Student: The target is a nucleotidyltransferase domain-containing protein from Actinomycetota: MTQGHTIETRREDVHVEVRLDGVVVASSGRPVLLDETGLPTRYYLPKEDVQAELRPISLRTHCPFKGDASYWTIQTEAGTHDGIAWSYEEPKEGAEDIQGLVAFFDDRAEVVVGTG

The starting nanobody is: EVQLLESGGGEVQPGGSLRLSCAASGFTFSDAIMSWYRQAPGKQREWVSTIAYNGNTAYAESVKGRFTISRDNAKNTLYLQMSSLRAEDTAVYYCAKANDYGHPLSEKYASWGQGTLVTVKP

A model of the two together, with the target as the first chain:
Amino acid sequence: MTQGHTIETRREDVHVEVRLDGVVVASSGRPVLLDETGLPTRYYLPKEDVQAELRPISLRTHCPFKGDASYWTIQTEAGTHDGIAWSYEEPKEGAEDIQGLVAFFDDRAEVVVGTG
Amino acid sequence: EVQLLESGGGEVQPGGSLRLSCAASGFTFSDAIMSWYRQAPGKQREWVSTIAYNGNTAYAESVKGRFTISRDNAKNTLYLQMSSLRAEDTAVYYCAKANDYGHPLSEKYASWGQGTLVTVKP
Repeated sequence: MTQGHTIETRREDVHVEVRLDGVVVASSGRPVLLDETGLPTRYYLPKEDVQAELRPISLRTHCPFKGDASYWTIQTEAGTHDGIAWSYEEPKEGAEDIQGLVAFFDDRAEVVVGTG
Repeated sequence: EVQLLESGGGEVQPGGSLRLSCAASGFTFSDAIMSWYRQAPGKQREWVSTIAYNGNTAYAESVKGRFTISRDNAKNTLYLQMSSLRAEDTAVYYCAKANDYGHPLSEKYASWGQGTLVTVKP
């Protein structure tokens, strides 16, 4: 069912820090915030604000509202975090503001949002 | 209601093989992204493998080359063929259905089976 489903992007003067096993792997003062029906706010960060190598994995999935998602693995000294982040490299109309930005699964990574 | 029932677990010697099955109902199986996860004693649950509706697959580095995920959409069944098993593969293995928003590697939003125990003898 697609009626009533909305996706809105916005920018706020906030800082986002992402941690894996207590180690900061991303820190950005320029996130794109995405609000989607039925989901918590997602914070999409420029890849250059990720302090670890993003290794692509072969998984590709399709969101009818955002397009095809790519998935990334990060390896830290503490271990390998397979598929910890996703991005839309060619997003659909309405989601252009997140093109090439990465978001992290907030149940597997600690996503901390503060003020600028 | 989503129902997932794993089977095929058991004890095996190092280097051995097992095939896990997951019988699914309560959703359109052919449209779903399906995954296997595992949880060893005292450890956090970890992603093992995912297969999308179009047959695209991905594997955790620790199992790549040894495990093969597959699906039979006519039987609503997900499989995990495990080979070259090692002691560190000992875990409860869980079948998972991704939520409908295409986030297959999120544990929080998935539907879960009850798990099947795989024990690789030391």

Tutor: All structures and binding effects here are computed predictions that only experiments could confirm.

Student: The first trial is Y109S, numbering sequentially along the chain. Would it bind more weakly than the start, or more strongly?

Tutor: Probably neither; predicted binding is roughly equal. The binder's Tyr109, in CDR3, only grazes target Pro40, Arg42 and Asp106, and serine makes no lasting contact. Binder His103 gains a hydrogen bond to target Arg42, but binder Leu105 loses one to target Arg108, and some packing goes too. The start remains the parent, the design we build on.

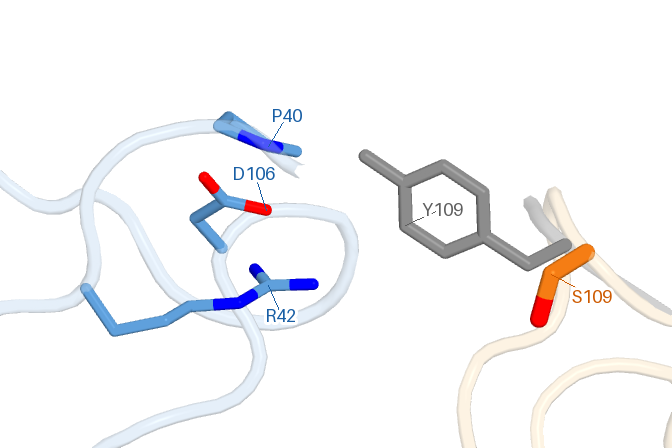
Y109S near target Pro40, Arg42 and Asp106, with the old side chain gray, the new one orange and target residues blue. The close-ups each come from a single predicted structure, whose polar contacts are dashed; the discussion ignores those that don't recur across predictions.

Student: Does K108R improve binding?

Tutor: No, it is predicted to be neither better nor worse, so the parent stays. Both lysine and arginine rest against target Asp107 and hydrogen-bond to it through their backbone. Arginine adds a salt bridge to target Asp106, while binder Tyr101 loses contact with target His5.

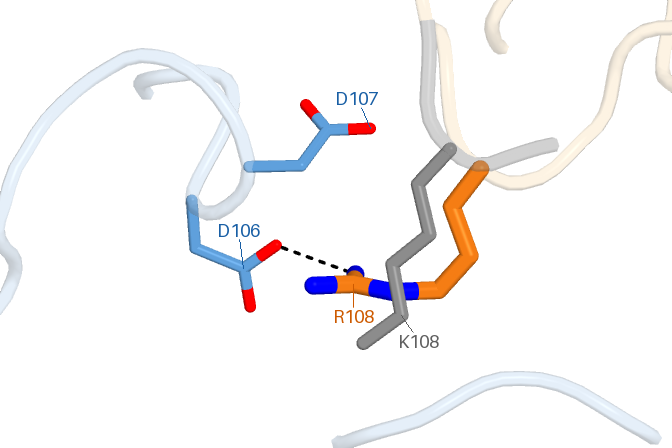
K108R beside target Asp106 and Asp107.

Student: Which way does T50F move binding?

Tutor: Sharply downward, in the prediction. Thr50, in the binder's CDR2, sits against target Leu59. With phenylalanine, the binder cannot be placed reliably on the target. The ring is probably too large for the space.

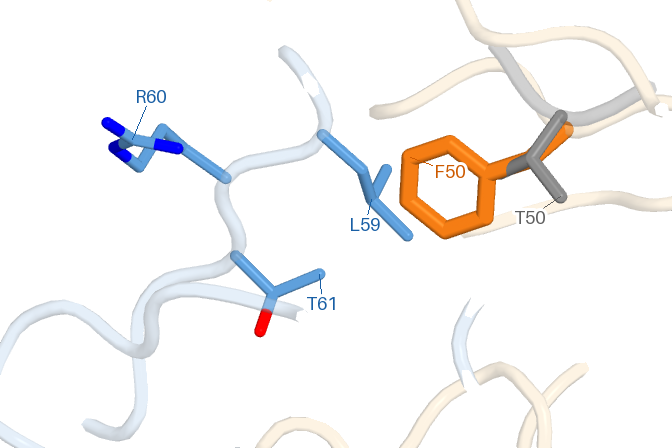
T50F with target Leu59, Arg60 and Thr61.

Student: Would A58W bind more weakly than the parent, or more strongly?

Tutor: Far more weakly, the predictions say. The binder's Ala58, also in CDR2, touches the same target Leu59, and tryptophan leaves no trustworthy bound arrangement. A bulky indole may not fit where a methyl group does.

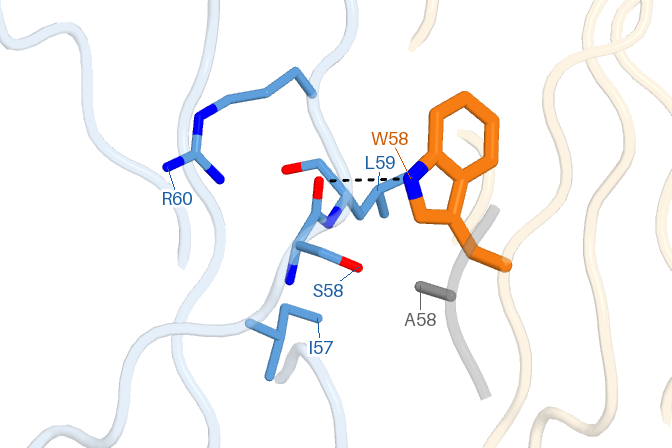
A58W with target Ile57, Ser58, Leu59 and Arg60.

Student: Is A58T an improvement?

Tutor: No, a large predicted regression. Alanine's contact with target Leu59 again gives way to an uncertain complex. Threonine is only modestly larger, which suggests that even a small branched side chain crowds this spot.

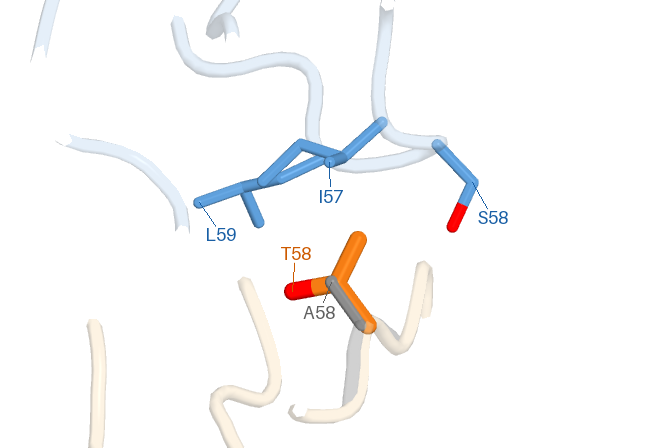
A58T laid onto the parent's pose, near target Ile57, Ser58 and Leu59.

Student: In which direction does T57Y shift binding?

Tutor: No shift is predicted, and the parent is kept. Binder Thr57 hydrogen-bonds to target Ser58 through its backbone, and tyrosine does the same, so the side chain seems to matter little.

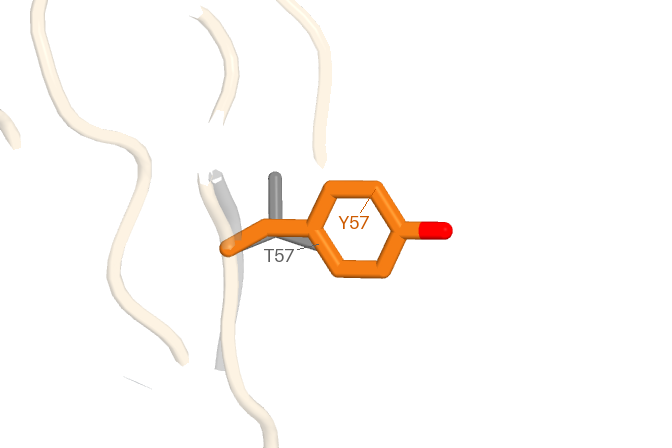
T57Y, with no target residue close enough to be drawn.

Student: Would E107P weaken binding or strengthen it?

Tutor: It is predicted to strengthen it, and this variant becomes the parent. The binder's Glu107, in CDR3, makes a backbone hydrogen bond to target Asp107. Proline gives that up and lies against target Arg108. The new packing, a stiffer loop or the removal of negative charge near the aspartate could each contribute.

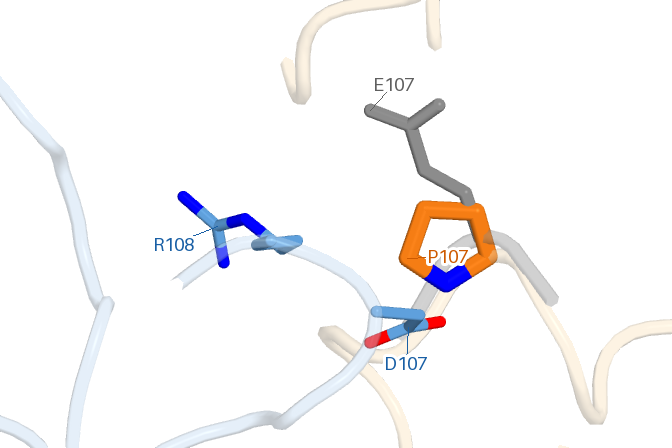
E107P beside target Asp107 and Arg108.

Student: Does P104A improve on that parent?

Tutor: Yes, computed binding improves, and the mutation is carried forward. Binder Pro104 leans on target Tyr71, whereas alanine only brushes target Thr61, Tyr71 and Phe105. Binder Asp100 and Tyr101 gain contacts with target Leu39 and Cys63, respectively, though binder Glu61 leaves target Thr80. Alanine may let the rest of CDR3 settle more favorably.

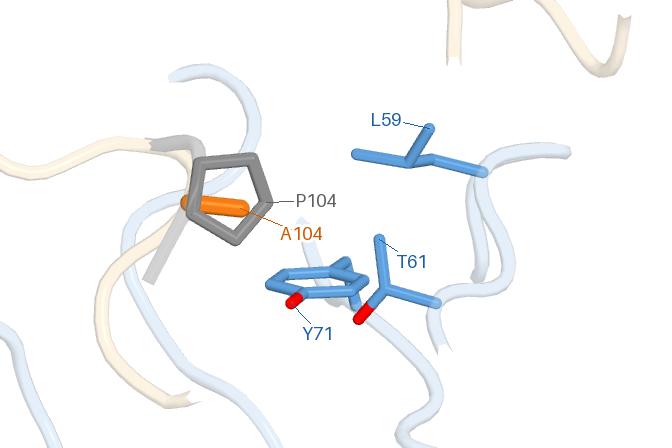
P104A with target Leu59, Thr61 and Tyr71.

Student: What is the direction of any change with N56E?

Tutor: Downward: modelled binding deteriorates. Asn56, in the binder's CDR2, hydrogen-bonds to the backbone of target Ser58 and Arg60 and touches Leu59. Glutamate engages only Arg60, and binder Trp47 loses contact with target Ile57. Asparagine's amide can both donate and accept hydrogen bonds, which probably suits this backbone better than a carboxylate that only accepts.

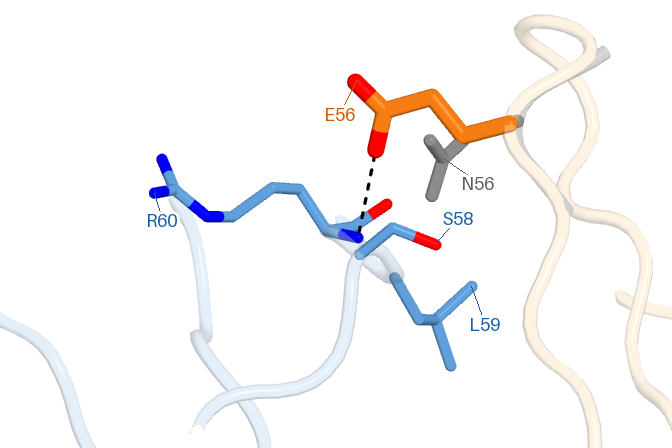
N56E beside target Ser58, Leu59 and Arg60.

Student: Would Y53E be weaker than the parent, or stronger?

Tutor: Roughly equal in predicted binding, so it is not kept. Tyrosine and glutamate at this CDR2 position both hydrogen-bond to the backbone of target His62. Some packing shifts elsewhere, but the ring itself appears dispensable.

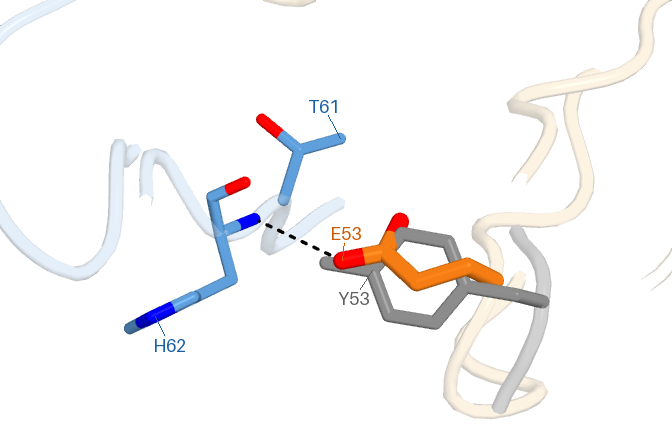
Y53E near target Thr61 and His62.

Student: Does A58G represent an improvement?

Tutor: Yes, a predicted improvement, giving a new parent. Binder Ala58 presses on target Leu59, while glycine scarcely reaches it or Ser58. Binder Asn56 trades its hydrogen bond to target Ser58 for packing against Arg60. Taken with the tryptophan and threonine results, this suggests that the chains approach so closely that having no side chain fits best.

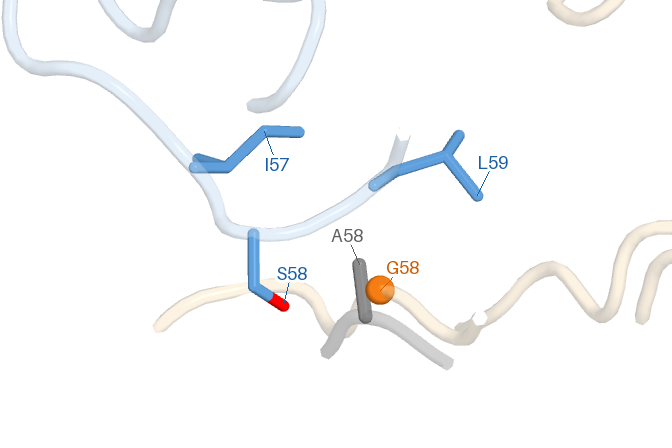
A58G with target Ile57, Ser58 and Leu59.

Student: Which way does binding go with A104W?

Tutor: Steeply downward, as modelled. Binder Ala104 makes only glancing contacts, whereas tryptophan lies against target Thr61 and hydrogen-bonds to it. Those added contacts don't explain the loss. Since alanine also outranks proline, a small residue here may be what lets the loop seat well.

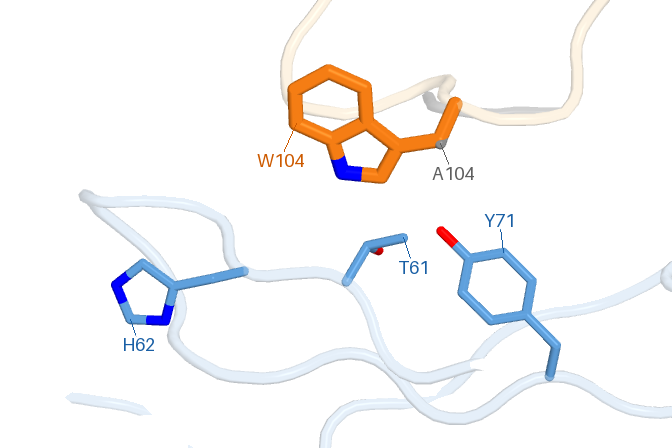
A104W with target Thr61, His62 and Tyr71.

Student: Would T57A bind more weakly or more strongly?

Tutor: Probably neither; the two are computed to be about equal, and the parent stands. Alanine drops threonine's hydroxyl but keeps the backbone hydrogen bond to target Ser58.

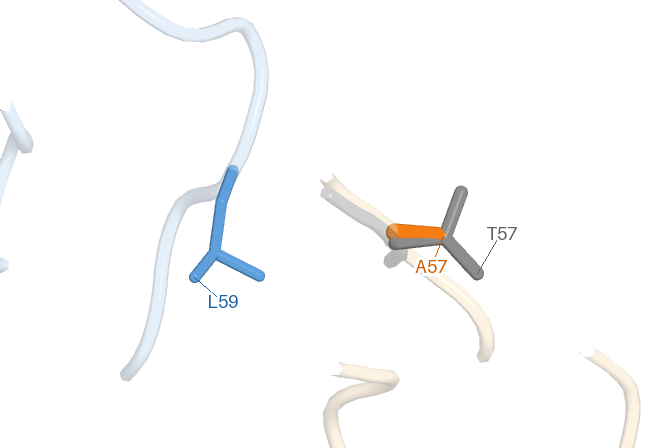
T57A near target Leu59.

Student: Is S106D an improvement?

Tutor: No, predicted binding is far worse. Ser106, in the binder's CDR3, rests on target Phe105 and hydrogen-bonds to target Asp107. Aspartate loses that bond and sits near the like charge of target Asp106, while binder Leu105 loses its contacts with target Gly83 and Arg108. New interactions form, including a salt bridge from the aspartate to target Arg42, but they apparently cannot pay for putting an acid against an acidic patch.

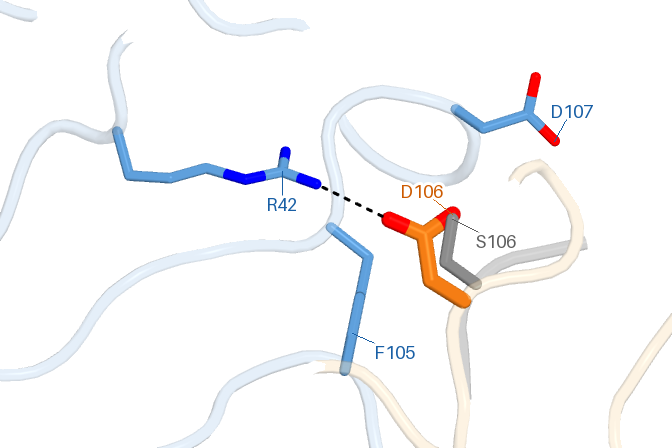
S106D with target Arg42, Phe105 and Asp107.

Student: In which direction does P107E take binding?

Tutor: Downward, by the prediction. Restoring glutamate recovers the backbone hydrogen bond to target Asp107 and gives up proline's contact with target Arg108. The preference for proline therefore holds with Ala104 and Gly58 now in the binder.

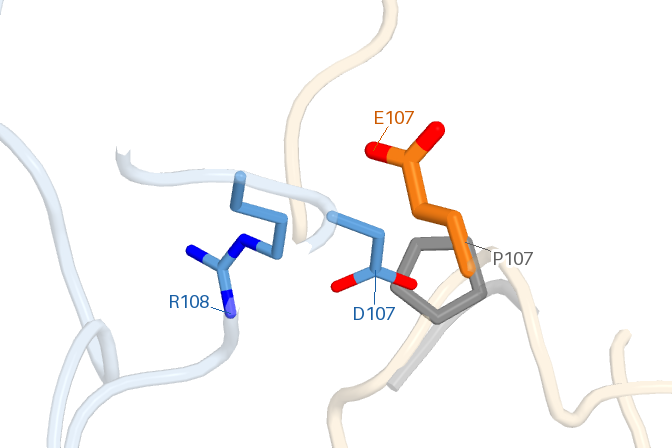
P107E beside target Asp107 and Arg108.

Student: Would T57V weaken or strengthen binding?

Tutor: Neither is expected, so threonine stays. Valine has a similar shape without the hydroxyl, and the backbone hydrogen bond to target Ser58 persists, as it does with tyrosine and alanine.

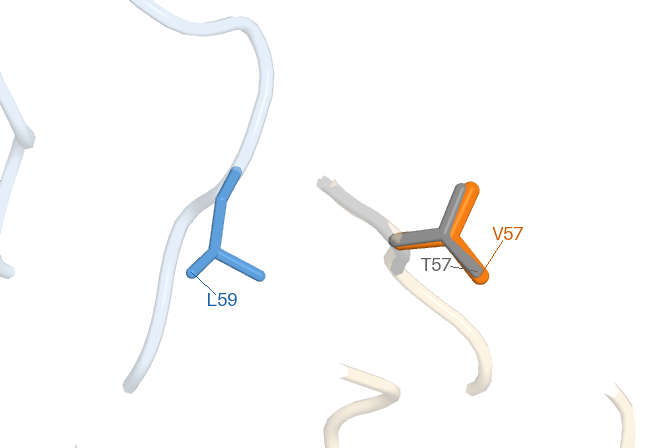
T57V near target Leu59.

Student: Does Y109M improve binding?

Tutor: Yes, it is predicted to, and the variant becomes the parent. By now binder Tyr109 lies against target Leu39 and Pro40. Methionine only skims target Leu39, Arg42 and Asp107, and binder His103 loses contact with Leu39, so the contacts don't account for the gain. A flexible nonpolar chain may be easier to accommodate. Serine brings no such benefit, though on a different parent.

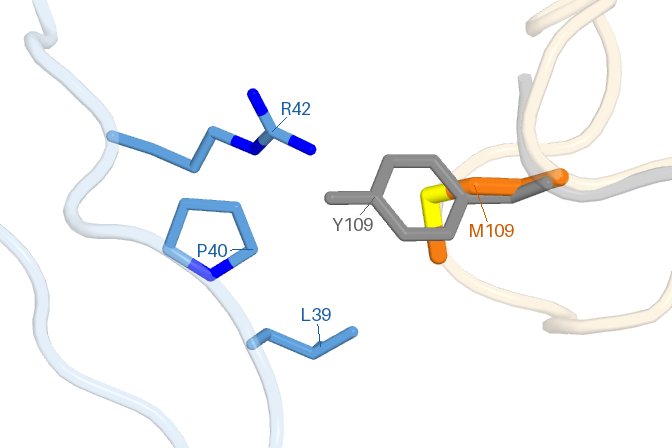
Y109M with target Leu39, Pro40 and Arg42.

Student: What direction does binding take with G102I?

Tutor: Downward: it is computed to worsen, so glycine stays. Gly102, in the binder's CDR3, lightly touches target Cys63, Lys66, Trp86 and Tyr88. Isoleucine settles against target Leu39 and Cys63, and its neighbors in the loop gain contacts too, which leaves the loss unexplained. The loop may need glycine's backbone freedom.

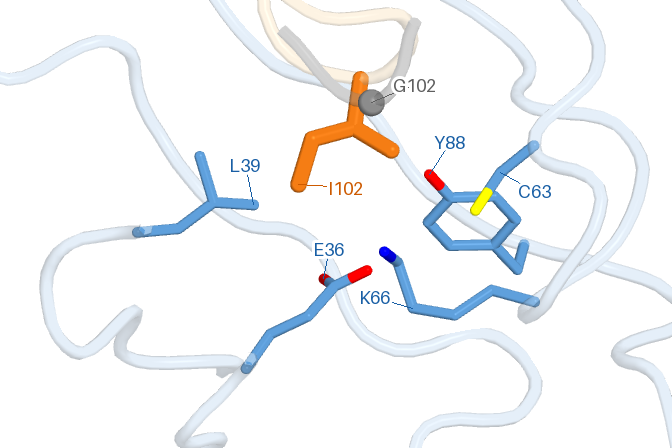
G102I with target Glu36, Leu39, Cys63, Lys66 and Tyr88.

Student: Which design is best overall?

Tutor: The one carrying A58G+P104A+E107P+Y109M. Its predicted binding is far better than the start's, and its interface is modelled with confidence.

Its sequence is: EVQLLESGGGEVQPGGSLRLSCAASGFTFSDAIMSWYRQAPGKQREWVSTIAYNGNTGYAESVKGRFTISRDNAKNTLYLQMSSLRAEDTAVYYCAKANDYGHALSPKMASWGQGTLVTVKP

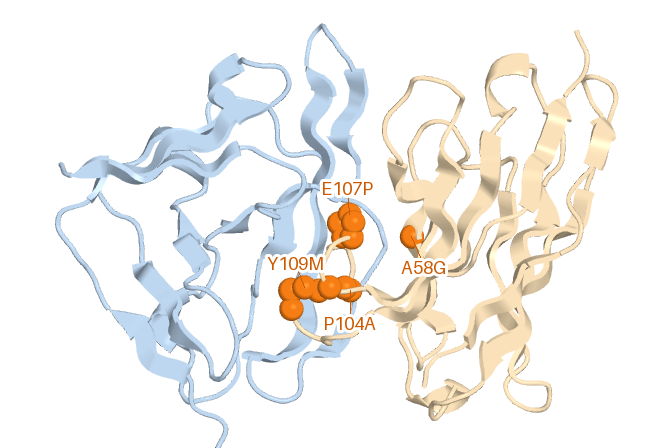
The whole final complex, with the target pale blue, the binder pale orange and the side chains that differ from the start as orange spheres.

Student: What does this target want from a binder?

Tutor: The predictions favor a compact CDR2 along target Ser58, Leu59 and Arg60. In the binder, that means Thr50 against the leucine, Asn56 bonding to the target's backbone, and glycine at 58. Binder position 57 works through its backbone and accepts varied side chains, and 53 takes tyrosine or glutamate. Beside them, framework Trp47 meets target Ile57 and Asp82, though no trial tests it.

In CDR3, binder His103 contacts target Arg42 and Trp86, and binder Leu105 nestles among target Leu59, Tyr71, Gly83 and Phe105; these two are also untested. Around them, the predictions favor glycine at 102, a small alanine at 104, neutral serine at 106 to bond with target Asp107, proline at 107 against target Arg108, lysine or arginine at 108, and methionine at 109.

They disfavor large rings at binder positions 50, 58 and 104, branched side chains at 58 and 102, and acids at 56, 106 and 107. On this surface, a good fit appears to count for more than added contacts.